The binder covered a largely helical face of a YfgM family protein from Erwinia amylovora, where leucine, valine and tyrosine side chains lay among charged and polar ones. The starting design was a 74-residue minibinder. All structures and binding outcomes described here came from computation, not from measurement.

Target sequence: QDSGSREVSAAYQQVTTALDASKPASIAAAAKIASENSNTYGALASLDVAKRYIDNNQLDKAAEQLQSGLKNTQDANLQAVLNLSLARIHLQQKLPDAVLKTM

Starting binder sequence: DEEDKSIEKLLAEAQKLFAALAKIGKEEEEDSEEDEEDSPEFRKMAKILDMLIDMLEEFIRRRFLRKLREEFRR

Structure prediction before any mutation:
């Protein structure tokens, strides 16, 4: 198979390039690309986008990206990492009771 | 695969740390009559968990990018 993996690699590279620019519009573009890729590499991109949103204290957007990533992959290890990152966001929101009750 | 085994081990450690943080947070809530809620132990463990999640993210990224490169070998 000659084209599918290259397209996935190109999409992931577009996300990392947009994240390196570190501007709000570039990050939002990266989020869109990540969410529209319904595969494990889209989910991986969502993880990267969420990290940028966390660094910018945009915790709601980070959580949204992580939930999108969970829908786009069936890989148990990636799902577990996405879930841990989501739980970290809840902890950063300083809602320990909500984390305990949700968990 | 060695990276898969490392990821699984780190996941188990992260889950243990998260459970410990949740327990500490519950204990501080019950005992706390102060404005500050964070203990040094809580902050230390939260930092370790944060580092562990960052390592997991790096390992999972390497795992999938390696698989992608294997498909393009040539």
């Amino acid at each position: 198979q000659d084209s599918g993996s290259r397209e996935v690699s190109a999409a992931y590279q577009q996300v990392t390039t947009a994240l390196d620019a570190s501007k709000p519009a570039s990050i939002a573009a990266a989020a869109k690309i990540a969410s529209e890729n319904s595969n494990t590499y889209g989910a991986l991109a969502s993880l990267d986008v969420a990290k940028r949103y966390i660094d910018n204290n945009q915790l709601d957007k980070a959580a949204e990206q992580l939930q999108s990533g969970l829908k786009n992959t069936q890989d148990a290890n990636l799902q577990a990492v996405l879930n841990l990152s989501l739980a970290r966001i809840h902890l950063q929101q300083k809602l320990p009771d909500a984390v305990l009750k949700t968990m | 695969d060695e990276e898969d085994k490392s990821i699984e081990k780190l996941l188990a450690e992260a889950q243990k740390l998260f459970a410990a943080l949740a327990k500490i947070g519950k204990e501080e809530e019950e005992d706390s009559e102060e404005d500050e809620e964070d203990s040094p132990e809580f902050r230390k463990m939260a930092k370790i968990l944060d580092m562990l999640i960052d390592m997991l993210e790096e390992f999972i990224r390497r795992r999938f990018l390696r698989k992608l490169r294997e498909e393009f070998r040539r």

Binder helix 1 lay along target N77, A80, V81, L84 and A87. Helix 3 ran from target K51 and R88, which paired with its acidic residues, past L44 and Y41 to Y12 and S5. Each mutant was built on the current lead, initially the starting design, and compared with it. All substitutions were in the binder.

The first mutant combined I53E, L56F and E71R, and was predicted to come out behind the current lead. I53 had packed on target L84 and R88. The glutamate left L84 and formed a salt bridge with R88, while binder D54 and E57 lost theirs to that arginine, suggesting that the new acid merely competed with its neighbours. F56 moved from target V81 to L84, and R71 lost the hydrogen bond to target S5.

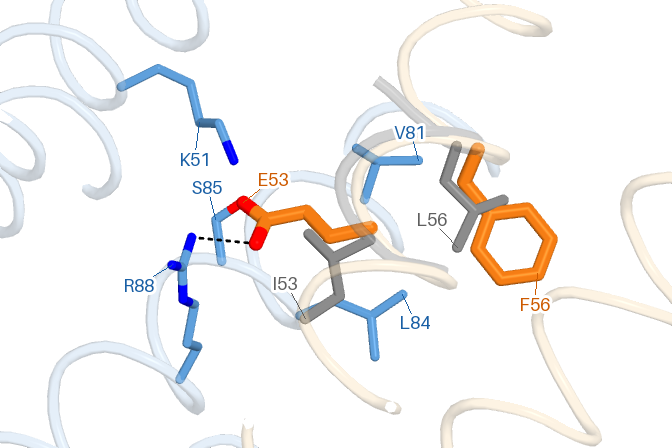
I53E and L56F near target V81, L84, S85 and R88, with old side chains in gray, new ones in orange and target residues in blue. Throughout, dashed lines are the polar contacts of just the one model drawn; the description keeps to bonds found in a majority of the models.

With A14R and L65R, predicted binding was much worse. Position 14 still packed on target L84, but R65 scarcely reached target Y12, against which the leucine had rested. Both substitutions brought a charge to a nonpolar contact, a plausible cost, though their shares could not be separated.

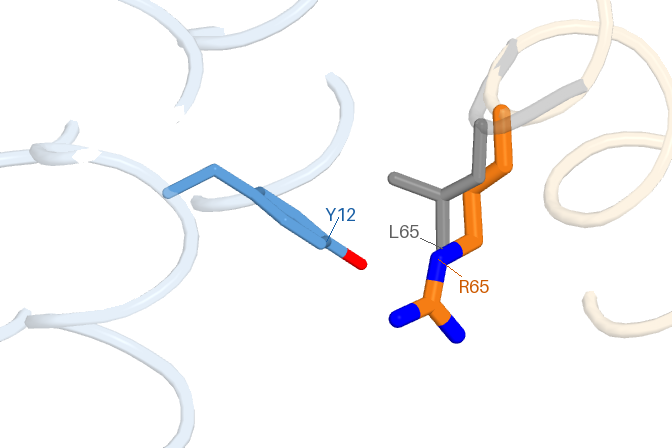
L65R beside target Y12.

The E29Q, E57I and L65M mutant was expected to bind about as well as the current lead. Q29 removed a negative charge near target D97, and M65 kept the packing on target Y12. I57 stayed against target L47 but gave up the salt bridges to K51 and R88 and the hydrogen bond to S85. Either those polar contacts were worth little overall, or gains elsewhere offset them.

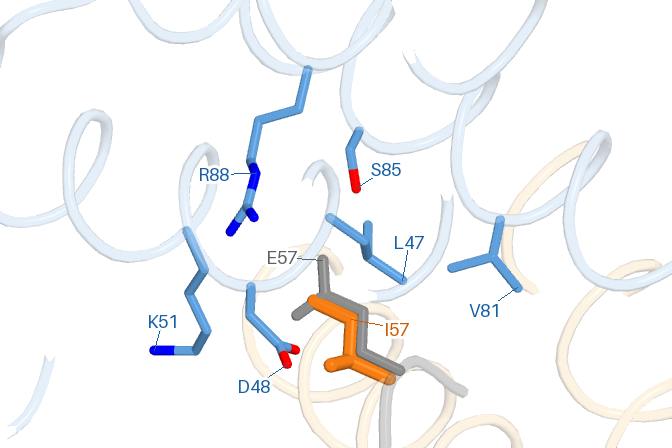
E57I among target L47, K51, S85 and R88.

For A14Y, F18L and D54Q, the computed verdict was neutral. Y14 remained on target L84, and position 18 shifted there from target A87. Q54 lost the aspartate's salt bridges to target K51 and R88. Helix 1 also gained packing on target P96, V99 and M103, which may have compensated.

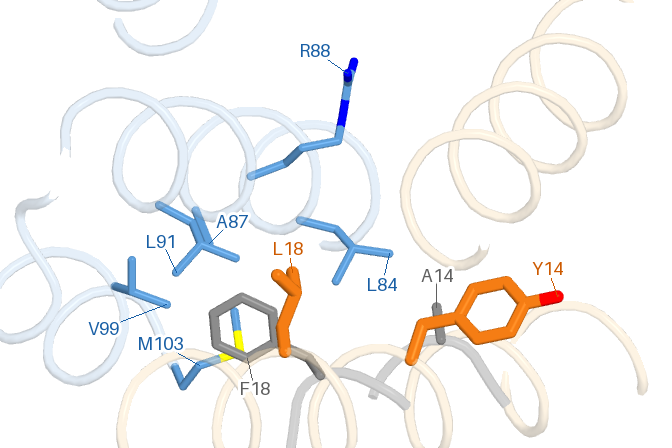
F18L and A14Y near target L84, A87 and L91.

With I53Y and F72S, the modelled complex stayed about as strong as before. The tyrosine extended the packing on target L84 and R88 to V81 and S85, hydrogen bonding to the latter, but binder D54 and E57 lost their bridges to R88. S72 exchanged packing on target S5 and R6 for a hydrogen bond to the S5 backbone. These looked like even trades.

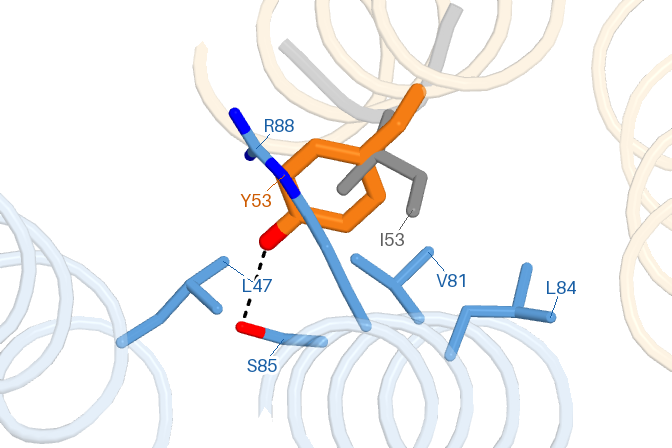
I53Y beside target V81, L84, S85 and R88.

A mutant carrying I7V, E29V and E71S was predicted to finish level with the current lead. The shorter V7 only grazed target N77, while S71 preserved the hydrogen bond to target S5. V29 removed the like charge near target D97 and made no lasting contact, so neutralizing this position again brought no evident gain.

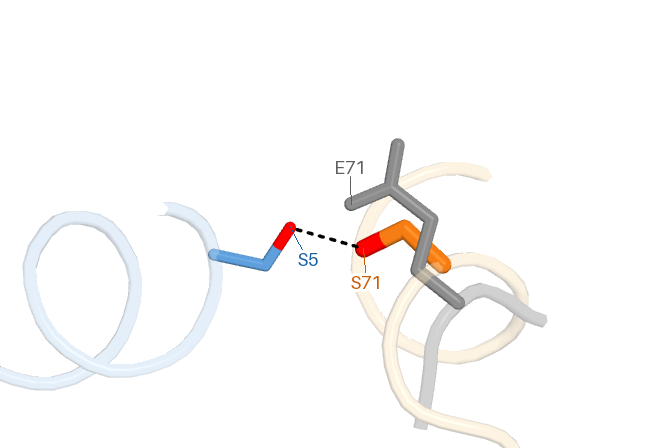
E71S beside target S5.

Under G25L, E29N and M55T, predicted binding was better, and this mutant became the current lead. Glycine had offered no side chain, whereas L25 packed on target K94 and P96. Binder A22 and K26 also settled against that end of the site. N29 removed the charge near target D97, and position 55 made no steady contact before or after. Since earlier mutants neutral at 29 had only tied, the leucine was the likeliest contributor, though it was never tested alone.

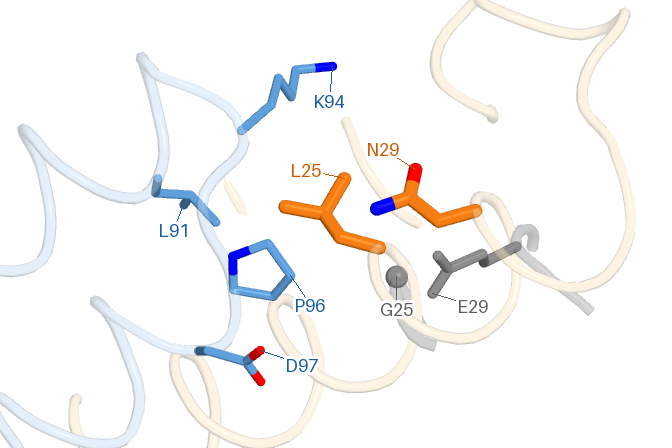
G25L and E29N near target K94, P96 and D97.

The A22E and L68A mutant was expected to match the current lead. E22 abandoned the alanine's packing on target P96, V99 and L100. A68 lost target S5 and S9 but retained both packing and a backbone hydrogen bond with Y41. That backbone bond needs no particular side chain, which may have softened the loss.

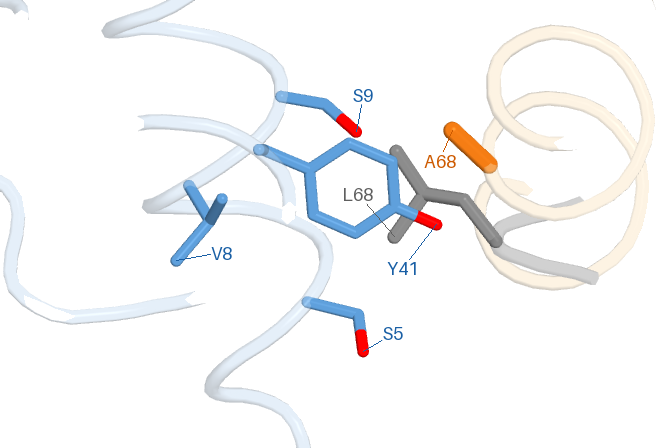
L68A near target S5, V8, S9 and Y41.

I53T with K67A was judged neutral for predicted binding. The smaller threonine kept target R88 and let go of L84, while position 67 hardly touched target Y41 in either form. Binder E57 lost its bridge to R88 but regained a hydrogen bond to target S85. Position 53 thus seemed tolerant of uncharged side chains of quite different sizes.

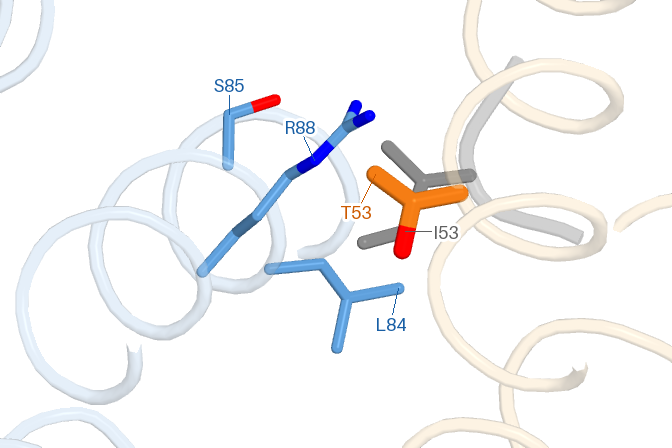
I53T beside target L84, S85 and R88.

Owing to F18N and R63Y together, the modelled complex strengthened, and both were carried forward. F18 had packed broadly on target L84, A87, R88, L91, V99 and M103, whereas N18 kept only L84. R63 had brushed target N77, and Y63 had no steady partner. Helix 1 adjusted, with binder L11 leaving target L84 for N77 and V81 and binder A19 reaching target M103, but the contacts did not explain the gain.

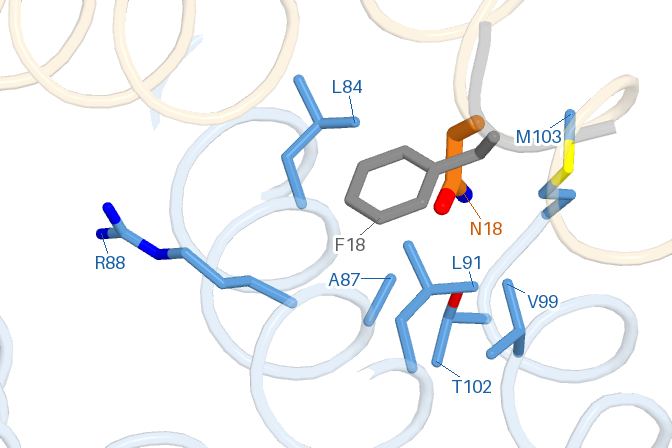
F18N near target L84, A87, R88, L91, V99 and M103.

The L49F, R61P and L65F mutant was predicted to fall behind the current lead. F49 packed on target L84, R88 and L91, where leucine had made only glancing contact, and F65 kept target Y12 while trading L44 for Y41. P61 still touched target L44 but lost the salt bridge to D48, and binder F64 lost its backbone hydrogen bond to target Y41. Proline lacks the amide hydrogen that a helix needs, making it a reasonable suspect.

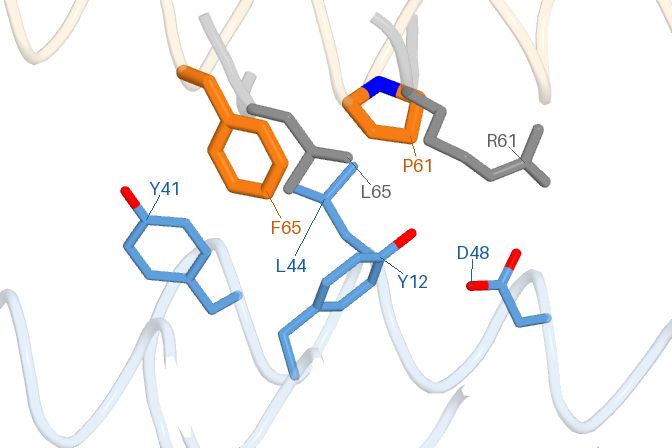
L65F and R61P near target Y12, Y41, L44 and D48.

With Q15M and L49M, computed binding was worse. M15 packed on target L84 as the glutamine had, and M49 merely grazed L84 instead of L91. Meanwhile binder N18, A19 and L25 lost packing on target L84, M103 and K94, respectively. The methionines apparently added little while helix 1 loosened.

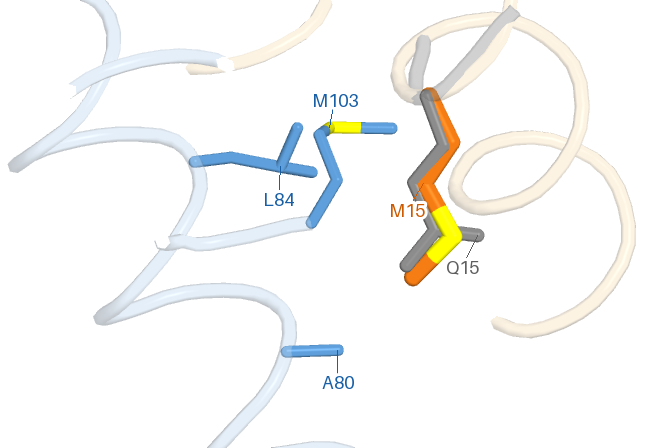
Q15M near target A80, L84 and M103.

The E57I and L65M pair, now without E29Q, was expected to bind as tightly as the current lead. I57 held on to target L47 while losing the polar contacts with S85 and R88, and M65 kept target Y12 but not L44. This second tie suggested that position 57 did not need its negative charge.

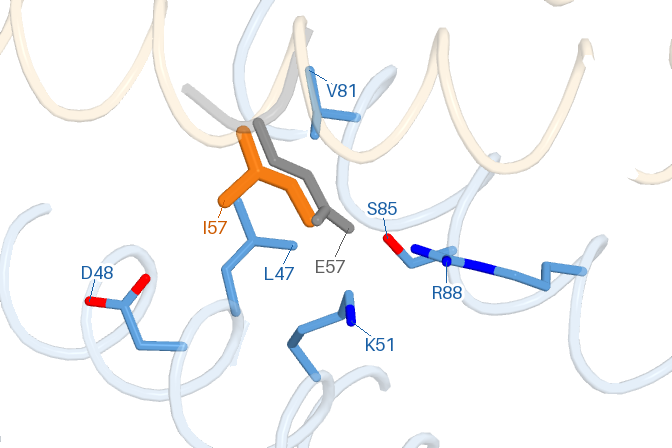
E57I near target L47, S85 and R88.

For A14L, E57R and L68Q, the predicted verdict was strongly destabilizing. R57 still packed on target L47 but put a positive charge beside K51, and the salt bridges from binder D54 to target K51 and R88 disappeared. L14 stayed on target L84, while Q68 lost target S5 and V8 and gained a hydrogen bond to S9. Repulsion at 57 was the most natural reading, although the other substitutions could have contributed.

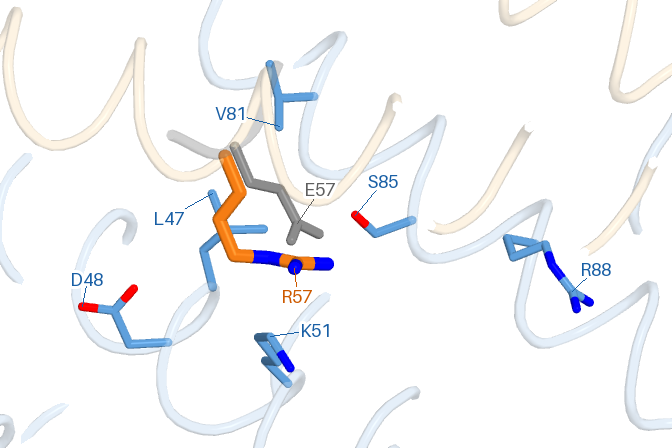
E57R among target L47, D48, K51 and R88.

With L49Y, K67E and E71I, the modelled complex weakened. Unlike the leucine, Y49 packed on target L84, R88 and L91, and it hydrogen bonded to the L84 backbone. E67 gained a hydrogen bond to target Y41, while I71 lost one to target S5. Binder N18, A19 and A22 all lost packing, so the local gains may have come at the expense of helix 1.

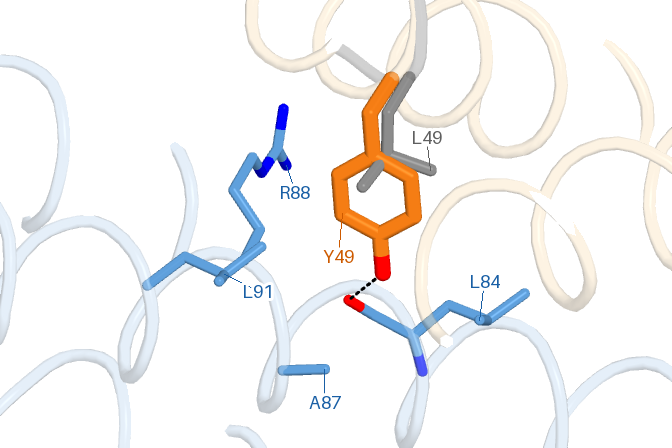
L49Y beside target L84, A87, R88 and L91.

The mutant with L21V and N29Y was predicted to draw level with the current lead. Valine preserved the leucine's packing on target L91. N29 had only skimmed target K94 and P96, and Y29 found no stable contact, so the interface changed little.

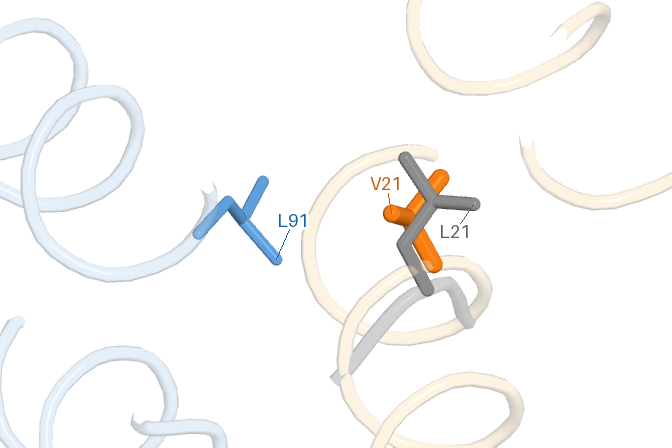
L21V beside target L91.

Under L49E and R61H, predicted binding was far worse. The binder shifted on the target, and E49, replacing a barely engaged leucine, formed a salt bridge with target R88 and a hydrogen bond with Q92. H61 lost the arginine's contacts with target L44 and D48, and helix 1 lost packing on target L84, L91 and M103. Both mutants that replaced R61 had fared badly, hinting that it helped hold helix 3 in place, though neither isolated it.

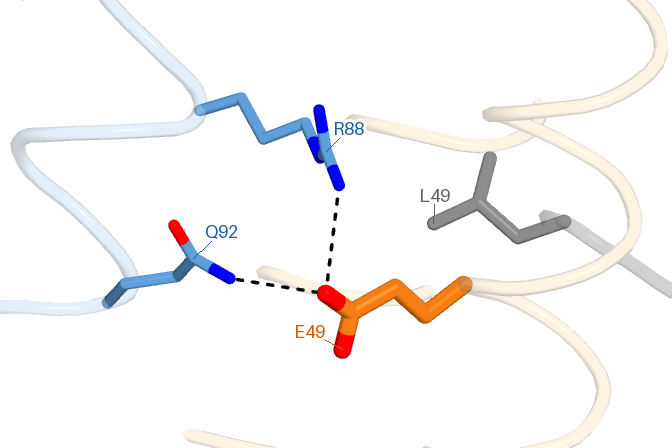
L49E near target R88 and Q92, with the old binder laid onto the new pose.

The A22Q, E57Q and F72L mutant was expected to bind more tightly than the current lead, and replaced it. Q57 gave up target S85 and R88 but packed on L47 and K51 and hydrogen bonded to the L47 backbone. An amide can donate such a bond, which neither a charged glutamate nor an isoleucine side chain can, and this may have helped. L72 kept the packing on target S5 and R6, while Q22 withdrew from target P96, V99 and L100.

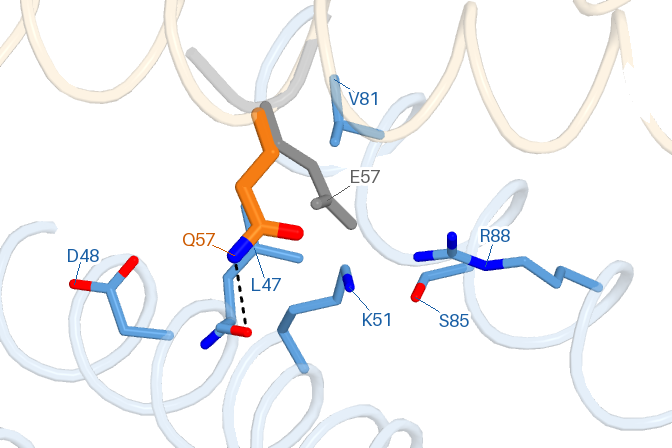
E57Q among target L47, K51, S85 and R88.

For D4K and L49F, the computed verdict was stabilizing, and both were kept. K4 lost the aspartate's hydrogen bond to target N77. F49 packed on target L84, A87 and R88, where the leucine had made no firm contact, and binder L56 gained target V81, although binder L21 left target L91. The ring plausibly filled available space. Its earlier appearance in a losing mutant, alongside R61P and L65F, showed why a group's outcome cannot be assigned to each member.

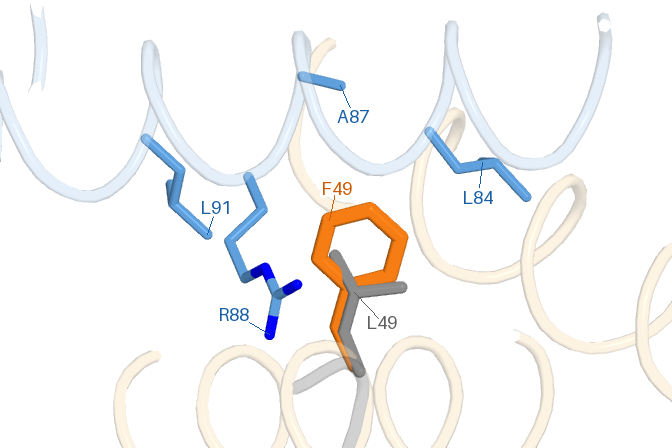
L49F beside target L84, A87, R88 and L91.

That mutant was the best design overall, with a confidently modelled interface and predicted binding far better than at the start. It carried D4K, F18N, A22Q, G25L, E29N, L49F, M55T, E57Q, R63Y and F72L.

Final binder sequence: DEEKKSIEKLLAEAQKLNAALQKILKEENEDSEEDEEDSPEFRKMAKIFDMLIDTLQEFIRRYFLRKLREELRR

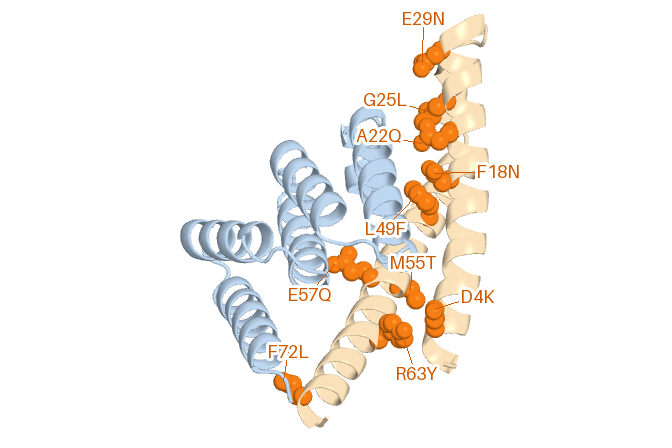
The whole final complex, with the target in pale blue, the binder in pale orange and side chains that differ from the start as orange spheres.

The predictions favored a long, mostly nonpolar interface. Binder I7, L11, A14, L56 and I60 covered the target stretch from N77 to L84, with F49 and I53 against L84 and R88 and L25 on L91. Further along, binder F64, L65 and L68 surrounded target Y41, Y12 and L44, and L72 rested on S5 and R6. F64 was never varied, so its importance was inferred from contacts alone. Phenylalanine at 49 appeared to depend on context, and leucine or methionine served at 65.

Around target K51 and R88, the favored design kept acids at binder 50 and 54, although a mutant with glutamine at 54 tied. It had an uncharged side chain at 53 and glutamine at 57, and it retained R61 against target L44. The predictions argued against arginine at 57, charges at 14 or 65, additional acids at 49 or 53, and proline or histidine at 61. Since all of these were tested alongside other substitutions, they remained cautions rather than isolated effects.